# Editing a nanobody against a Sphingobacteriales response regulator

The starting design is a 119-residue nanobody, modelled with its CDR loops against a largely helical face of a response regulator transcription factor from Sphingobacteriales.

Target sequence: MVKRILIIEDDPGILELLYFIFETEGYKVDGFLKGKSAADITLLKPDLIILDIRIEGFAQTGDQICADLKAIIPPYNTPVLLLSAEKNLSQLAAACFSDSFLAKPFDLNTLLKRVSELAA

Starting nanobody: EVQLVESGGGVVQPGGSLRLSCAASGSISSRHVMAWYRQAPGKQRELVALISSSGDALSADSVKGRFTISRVNAKDTVYLQMNSLRPEDTALYYCYMRDFLRRSTPHYWGQGTLVTVSS

The predicted pose of the binder on its target:
């Protein structure tokens, strides 16, 4: 069964790289340049969610979207990885209960390992 | 159709530098990834570096800090600057492109350029 990764990343160059990386590894990617609410994300039924924290033109940051996903009742179990250049990324990840985080610029092997463990 | 032509390979001493070029021609989409791969004798082809159409770049761990991929936006040309070369960098280096604007995303490969690092 092909695992699906949903990505919200407003930098089109980074999104192009992420598509290449994950599709080469056999994932199906649903990538978006614009933000999506937690409700909209759940309708797409991803196996893993990757969020940038700053999302140009959207009312919520990625950590706020993550917090909303983690507050869903009954519990929504799809893992969330924050991928961001924010200096306080670890604190934001802890506050929103993300399953993992990775700083930009990221290491290719670290990204792939983190994603494979989360999507398992 | 897209055609990729590599150049810049050659023989160099350990610690030396080379700059590889890949010129892309044909029907190049506005959204694509270009990459360098290499294959050493008896080994599997491995990713070396990739670059987006807008210039965002990433290098593999094995070459991080030594190799830099770059592009000139107006020329559809990517470069691989290889510094501090080691004997283990000896390989056939391939240019690669993936077009993301088509439903069936085509893959394009160059013929390769040989890099030999020998004492």
């Amino acid at each position: 069964m092909v695992k699906r990764i949903l990505i919200i990343e407003d930098d089109p160059g980074i999104l192009e790289l992420l598509y290449f990386i994950f599709e080469t590894e056999g994932y199906k990617v649903d990538g978006f340049l614009k933000g999506k609410s937690a409700a909209d994300i759940t309708l797409l039924k991803p196996d893993l969610i990757i969020l940038d924290i700053r999302i140009e033109g959207f009312a919520q940051t990625g950590d706020q979207i993550c917090a909303d996903l983690k507050a869903i009742i009954p519990p929504y179990n799809t893992p969330v990885l924050l991928l961001s250049a924010e200096k306080n990324l670890s604190q934001l990840a802890a506050a929103c209960f993300s399953d993992s985080f990775l700083a930009k610029p990221f290491d290719l092997n670290t990204l792939l390992k983190r994603v494979s463990e989360l999507a398992a | 159709e897209v055609q990729l032509v590599e150049s810049g390979g050659g023989v160099v001493q350990p610690g030396g530098s080379l700059r590889l070029s890949c010129a892309a021609s044909g029907s190049i989409s506005s959204r694509h990834v270009m990459a360098w791969y290499r294959q050493a004798p008896g080994k599997q082809r491995e990713l070396v570096a990739l670059i987006s159409s807008s210039g965002d770049a990433l290098s593999a761990d094995s070459v991080k800090g030594r190799f830099t991929i770059s592009r000139v936006n107006a020329k559809d040309t990517v470069y691989l600057q290889m510094n501090s070369l080691r004997p283990e960098d000896t390989a056939l280096y391939y240019c690669y492109m993936r077009d993301f604007l088509r439903r069936s995303t085509p893959h394009y490969w160059g013929q390769g350029t040989l890099v030999t690092v020998s004492s």

Numbering runs sequentially along each chain, without an antibody scheme. Edited positions always belong to the binder. All structures and outcomes here come from a prediction model, and none has been measured.

Binder V33, L50, S52, Y96 and F100 cover a helical stretch that includes target G13, L17, Y19 and F20. Binder R31 and S53 make polar contacts with target E16, while binder R98 forms a salt bridge with target E23. Binder L58 rests against target F106, and binder D56 and D61 lie near like charges, target D11 and D107. This design is the current lead until a mutant outranks it.

## 1. Positions 32 and 52

Changing H to F at position 32 (CDR1) and S to D at position 52 (CDR2) is predicted to weaken binding greatly. The model cannot place this mutant reliably. Binder H32 only grazes target E16, but S52 nestles against target G13, E16 and L17. An aspartate there may be repelled by the glutamate, although neither edit is tested alone.

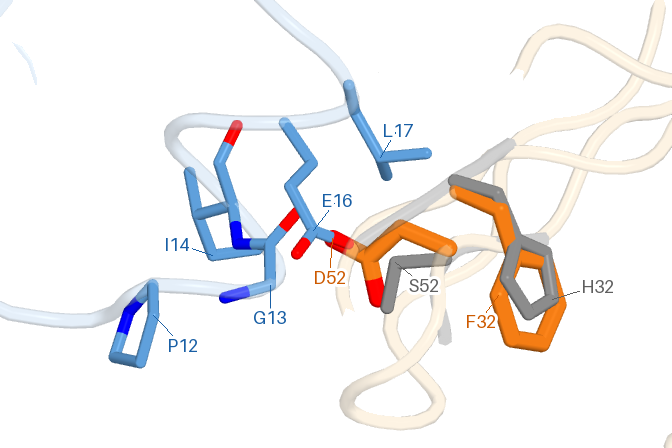
S to D at position 52 and H to F at position 32, overlaid on the earlier pose near target G13, E16 and L17, with old side chains gray, new ones orange and target residues blue. These views use one predicted model apiece and draw its polar contacts as dashes; some don't hold up in repeat predictions, and the text doesn't count them.

## 2. Position 54

With S to Y at position 54 (CDR2), predicted affinity is much higher. The serine hardly reaches target G13, whereas the tyrosine lies against target P12, G13 and E16. Glycine has no side chain, so the ring probably gains by covering the exposed backbone and neighbouring proline. This mutant becomes the current lead.

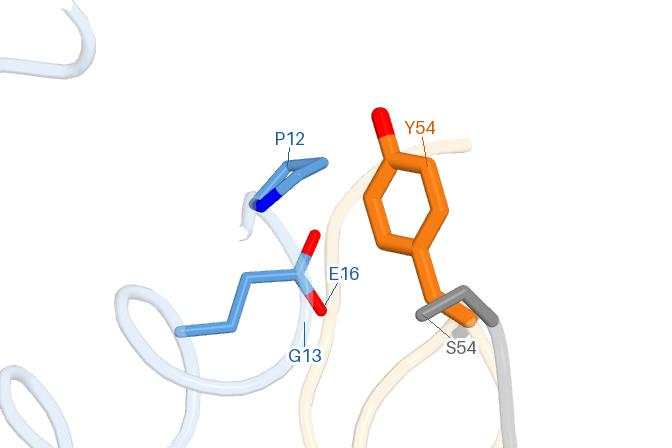
S to Y at position 54, beside target P12, G13 and E16.

## 3. Positions 50 and 96

L to Y at position 50 (CDR2) with Y to N at position 96 (CDR3) ranks far worse. No dependable pose emerges. In the current lead, both residues touch target F20, and L50 also meets target L17. Tyrosine may crowd this hydrophobic patch, while asparagine offers it little nonpolar surface.

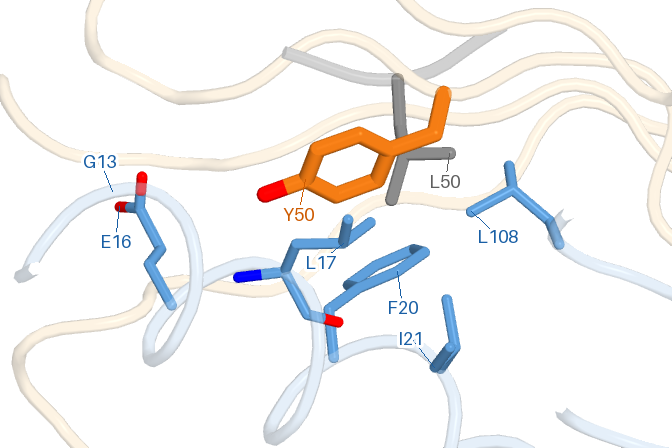
L to Y at position 50, near target L17, F20 and I21.

## 4. Position 52

Predicted affinity falls sharply with S to L at position 52. The binding geometry becomes uncertain, and this time a single edit is responsible. The space between the binder and target G13, E16 and L17 seems to accommodate serine but not a bulky leucine.

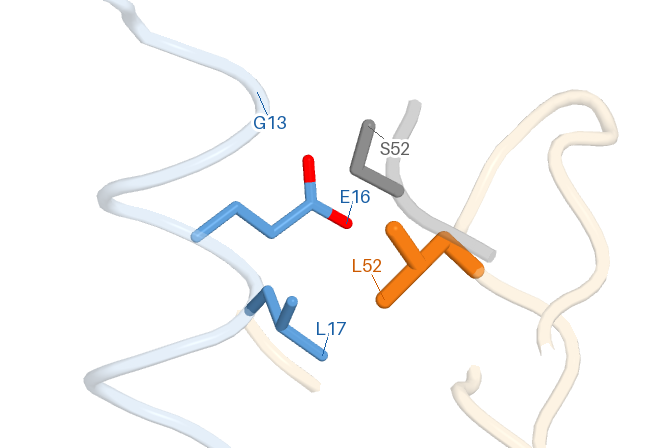
S to L at position 52, facing target G13, E16 and L17.

## 5. Positions 99 and 106

D to Q at position 99 and P to A at position 106, both in CDR3, make the mutant much more likely to bind, by the model. Neither position holds a steady target contact before or after. Elsewhere, binder R98 gains a hydrogen bond to target T24, and binder F100 loses contact with target E16.

The contacts do not explain so large a gain. Removing a negative charge near an acidic surface, or freeing the loop from proline, might help. Both edits enter the current lead.

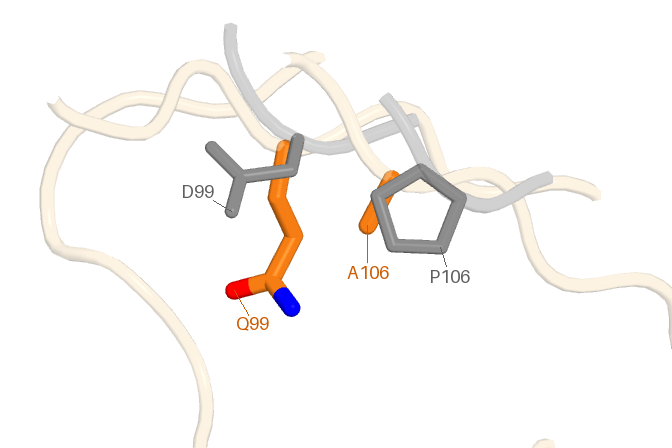
D to Q at position 99 and P to A at position 106, with no target residue close enough to draw.

## 6. Positions 32 and 54

Predicted affinity is lower with H to N at position 32 and Y to L at position 54. Position 32 remains marginal. Leucine keeps target P12 and G13 but misses E16, suggesting poorer coverage than tyrosine gives. Binder R31 gains a salt bridge to target E16, while framework Y37 loses a contact the current lead makes with target F20.

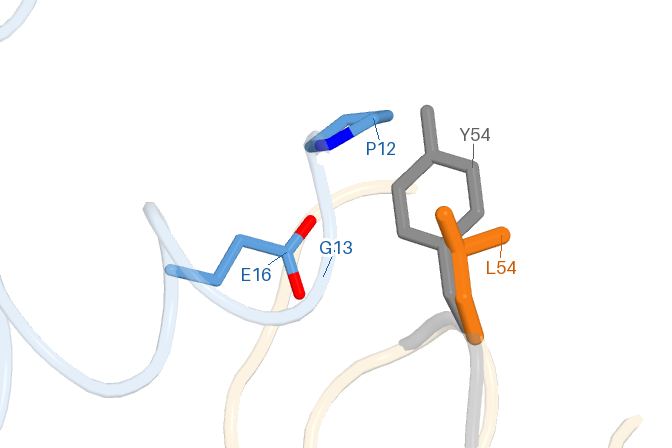
Y to L at position 54, beside target P12, G13 and E16.

## 7. Positions 52 and 58

This mutant carries S to G at position 52 and L to V at position 58, both in CDR2, and ranks much worse. Glycine only brushes target E16 and L17. Valine keeps target F106 but loses L17, which L58 reaches in the current lead. Both shorter residues probably leave gaps, and new framework contacts around target D107 and L108 do not compensate.

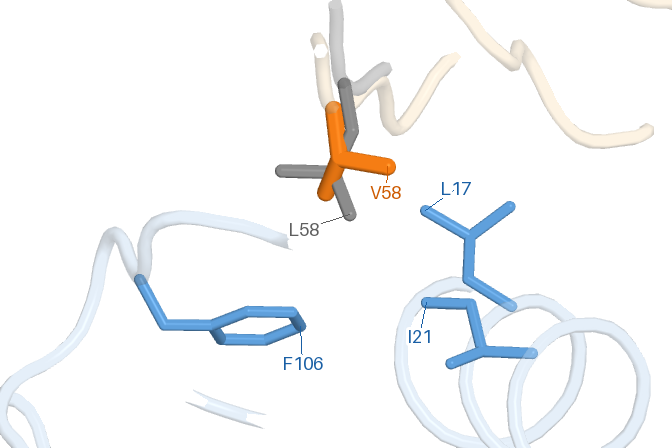
L to V at position 58, near target L17, I21 and F106.

## 8. Positions 31 and 53

R to Y at position 31 (CDR1) and S to G at position 53 (CDR2) are predicted to weaken binding severely. The model settles on no clear arrangement. Binder R31 is only lightly engaged in the current lead, but S53 hydrogen-bonds to target E16 through both backbone and side chain. Losing that hydroxyl is a plausible cause, though the arginine's charge disappears too.

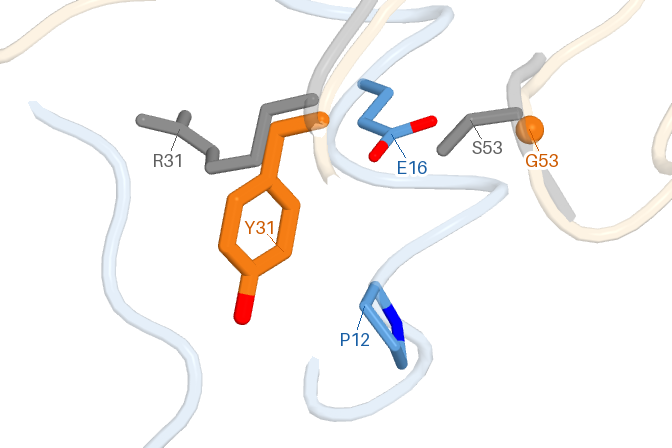
S to G at position 53 and R to Y at position 31, near target P12 and E16.

## 9. Position 51

After I to L at position 51 (CDR2), predicted affinity is far lower. Either residue makes only glancing contact with target L17, and binder Y37 loses target F20. These changes hardly account for the drop. Isoleucine may instead support the shape of CDR2 from within the nanobody.

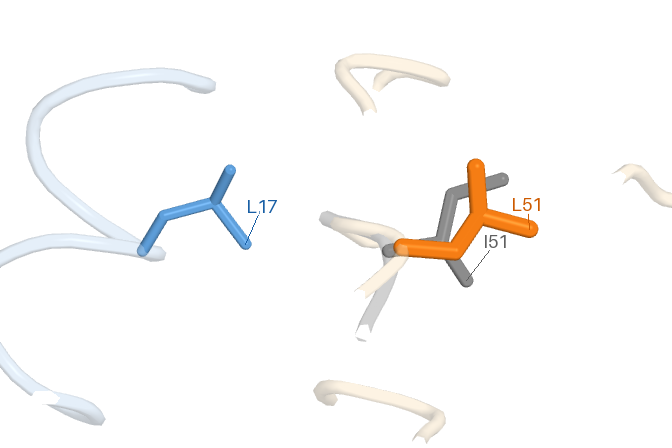
I to L at position 51, near target L17.

## 10. Positions 33, 58 and 100

Combining V to Y at position 33 (CDR1), L to V at position 58 and F to K at position 100 (CDR3) leaves the mutant far less likely to bind, by the model. Its placement is unresolved. The original residues all make contacts: V33 with target E16 and F20, L58 with target L17 and F106, and F100 with target Y19. Crowding, a gap or the lost aromatic ring could each contribute.

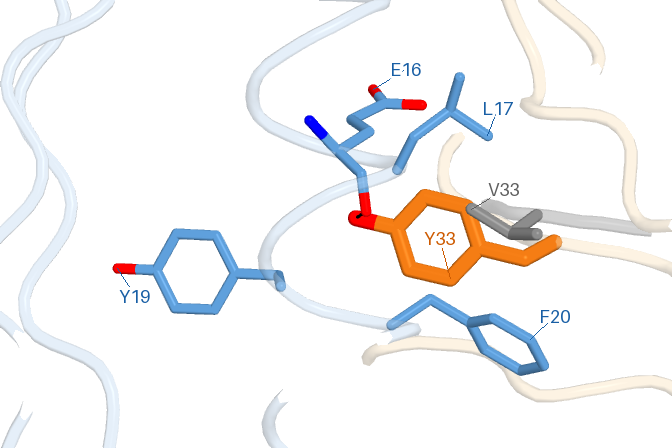
V to Y at position 33, facing target E16, L17, Y19 and F20.

## 11. Positions 30 and 54

Predicted affinity falls steeply with S to R at position 30 (CDR1) and Y to N at position 54. Arginine finds no steady partner where serine skimmed target E16. Asparagine hydrogen-bonds to target D11 but gives up the ring's coverage of target P12, G13 and E16. Binder S52 and D56 also shed contacts, so the new bond looks like a poor exchange for packing.

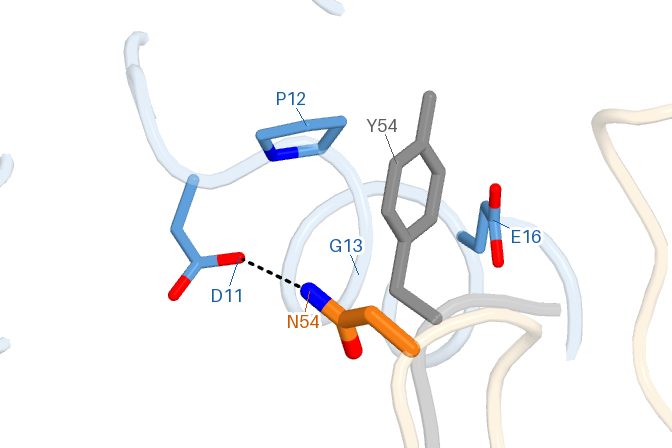
Y to N at position 54, near target D11, P12, G13 and E16.

## 12. Positions 31 and 52

R to Y at position 31 paired with S to T at position 52 ranks far below the current lead. The model gives no trustworthy pose. Threonine's extra methyl may overfill the space against target G13, E16 and L17. However, tyrosine at position 31 also appears in mutant 8, so either edit could be responsible.

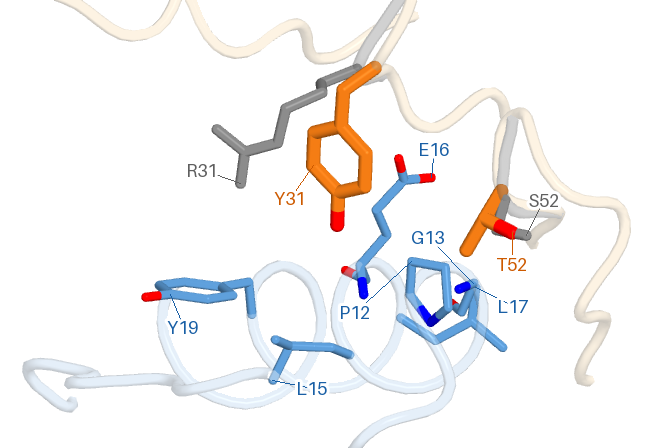
S to T at position 52 and R to Y at position 31, overlaid on the earlier pose near target G13, E16 and L17.

## 13. Positions 50, 54 and 96

Predicted affinity is much lower for L to Y at position 50, Y to R at position 54 and Y to L at position 96. The complex cannot be modelled with confidence. As in mutant 3, both changes at positions 50 and 96 alter residues touching target F20. Here the ring over target P12 and G13 is also removed, so the cause cannot be singled out.

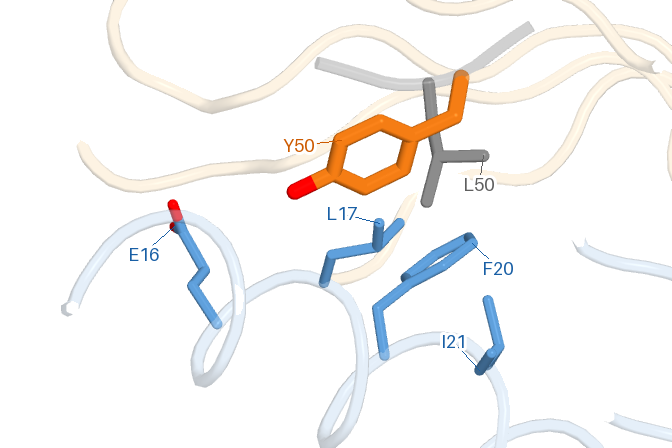
L to Y at position 50, near target L17, F20 and I21.

## 14. Positions 33 and 53

V to T at position 33 together with S to L at position 53 is predicted to weaken binding substantially. The pose is again in doubt. Threonine resembles valine in shape but brings a hydroxyl to a position facing target F20. Leucine cannot supply serine's side-chain hydrogen bond to target E16. Either mismatch might matter.

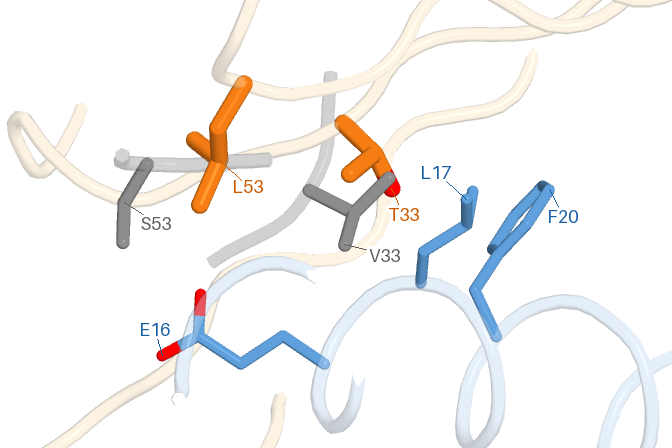
V to T at position 33 and S to L at position 53, near target E16, L17 and F20.

## 15. Positions 32, 57 and 98

Predicted affinity rises with H to N at position 32, A to S at position 57 (CDR2) and R to F at position 98 (CDR3). Positions 32 and 57 stay at the fringe of target E16 and L17, respectively. Phenylalanine gives up arginine's salt bridge to target E23 and hydrogen bond to target T24, and lies against target F20 and E23. Binder A35 now reaches target F20, while binder R31 and F100 engage target E16.

Better enclosure of target F20 may outweigh the lost polar bonds, but no edit is isolated. All three pass into the current lead.

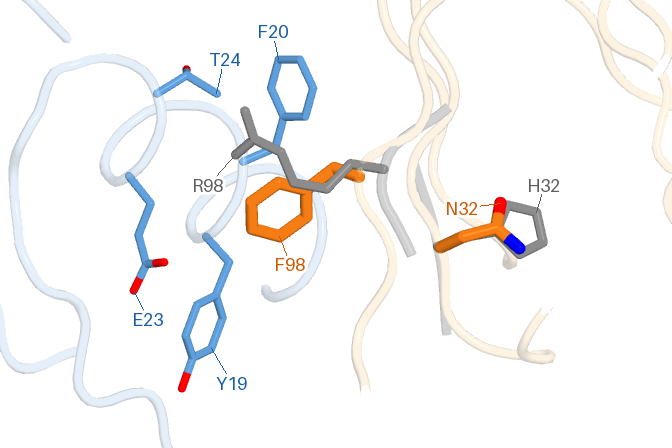
R to F at position 98 and H to N at position 32, with target Y19, F20, E23 and T24.

## 16. Positions 32, 56 and 105

The mutant with N to L at position 32, D to T at position 56 (CDR2) and T to A at position 105 (CDR3) ranks worse. Position 32 remains peripheral, and alanine loses a faint contact with target E23. Threonine removes the like-charge pairing with target D11 and keeps target G13 and L17, but loses I14. The lost packing may cost more than the charge relief returns.

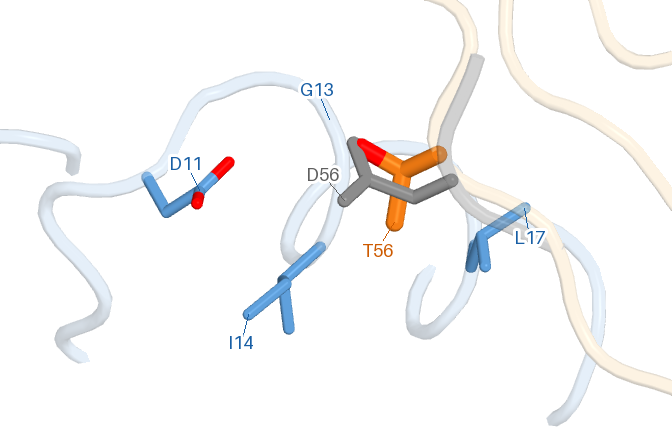
D to T at position 56, near target D11, G13, I14 and L17.

## 17. Positions 31, 50 and 54

With R to L at position 31, L to T at position 50 and Y to W at position 54, predicted affinity falls a long way. Leucine cannot form the salt bridge to target E16. Threonine retains target F20 but loses L17 and I21. Tryptophan touches the same residues as tyrosine, which points toward the other two edits without clearing it.

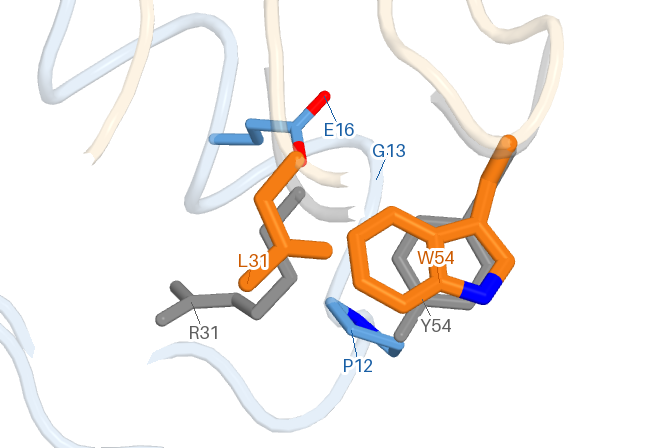
Y to W at position 54 and R to L at position 31, beside target P12, G13 and E16.

## 18. Positions 56 and 96

By the model, D to L at position 56 with Y to H at position 96 is much less likely to bind. Leucine keeps target I14 and L17 but loses G13. Histidine still meets target F20, with a smaller, more polar ring. Both edits may loosen the fit, despite removing the charge near target D11.

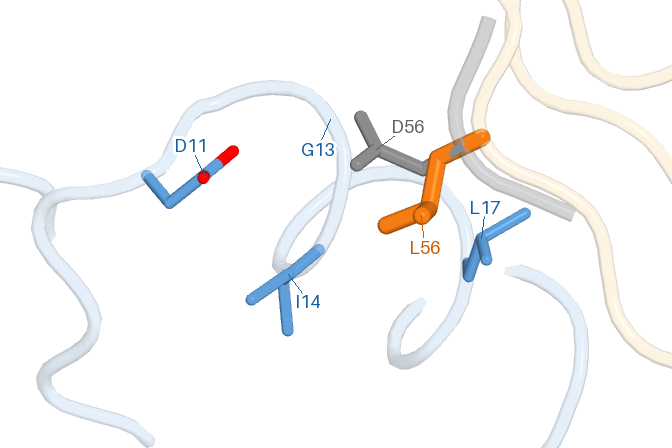
D to L at position 56, near target D11, G13, I14 and L17.

## 19. Positions 51 and 56

I to Y at position 51 and D to N at position 56 give far lower predicted affinity. Position 51 still only skirts target L17. Asparagine loses target I14, and binder L50 loses target I21. Given mutant 9, disturbing I51 could be enough, so the effect of neutralising D56 remains uncertain.

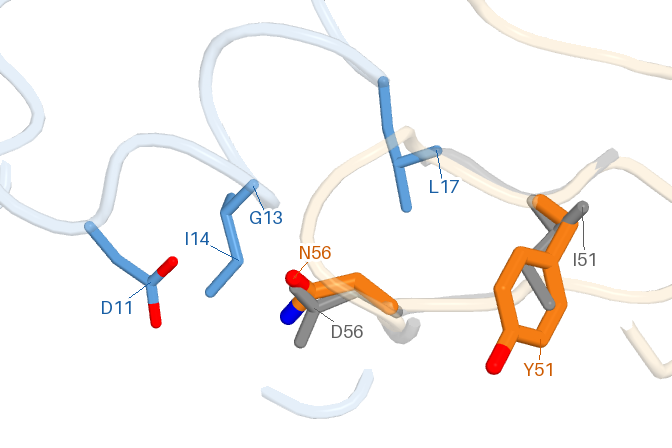
D to N at position 56 and I to Y at position 51, near target D11, G13, I14 and L17.

## The final design and what the target favors

Mutant 15 is the best design overall, ranking far better than the start with a confidently predicted interface. It accumulates the edits of mutants 2, 5 and 15, giving binder N32, Y54, S57, F98, Q99 and A106.

Final nanobody: EVQLVESGGGVVQPGGSLRLSCAASGSISSRNVMAWYRQAPGKQRELVALISSYGDSLSADSVKGRFTISRVNAKDTVYLQMNSLRPEDTALYYCYMFQFLRRSTAHYWGQGTLVTVSS

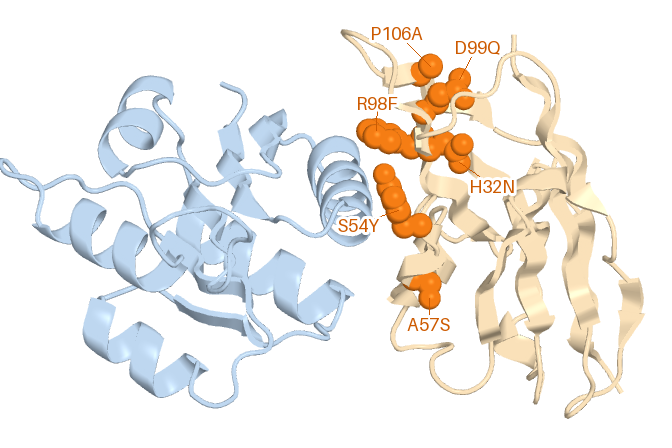
The final complex, with the target pale blue, the binder pale orange and side chains that differ from the start as orange spheres.

The predictions favor hydrophobic and aromatic side chains around target F20, supplied by binder V33, A35, Y37, L47, L50, Y96 and F98. Binder L50 and L58 also cover target L17, and F100 meets target Y19. Polar partners suit target E16, which takes hydrogen bonds from binder S53 and a salt bridge from R31. At the edge, framework D61 and K64 engage target N109 and D107, respectively.

The clearest single-edit preferences lie in CDR2: tyrosine at position 54 over target P12 and G13, a small serine at 52, and isoleucine at 51 despite its scant contact. Evidence from combined edits is less certain, but favors Q99 with A106 and keeping D56, even beside target D11.

The predictions argue against crowding position 52, shortening or adding polarity to the side chains around target L17 and F20, removing the partners of target E16, and giving up broad packing for a lone hydrogen bond.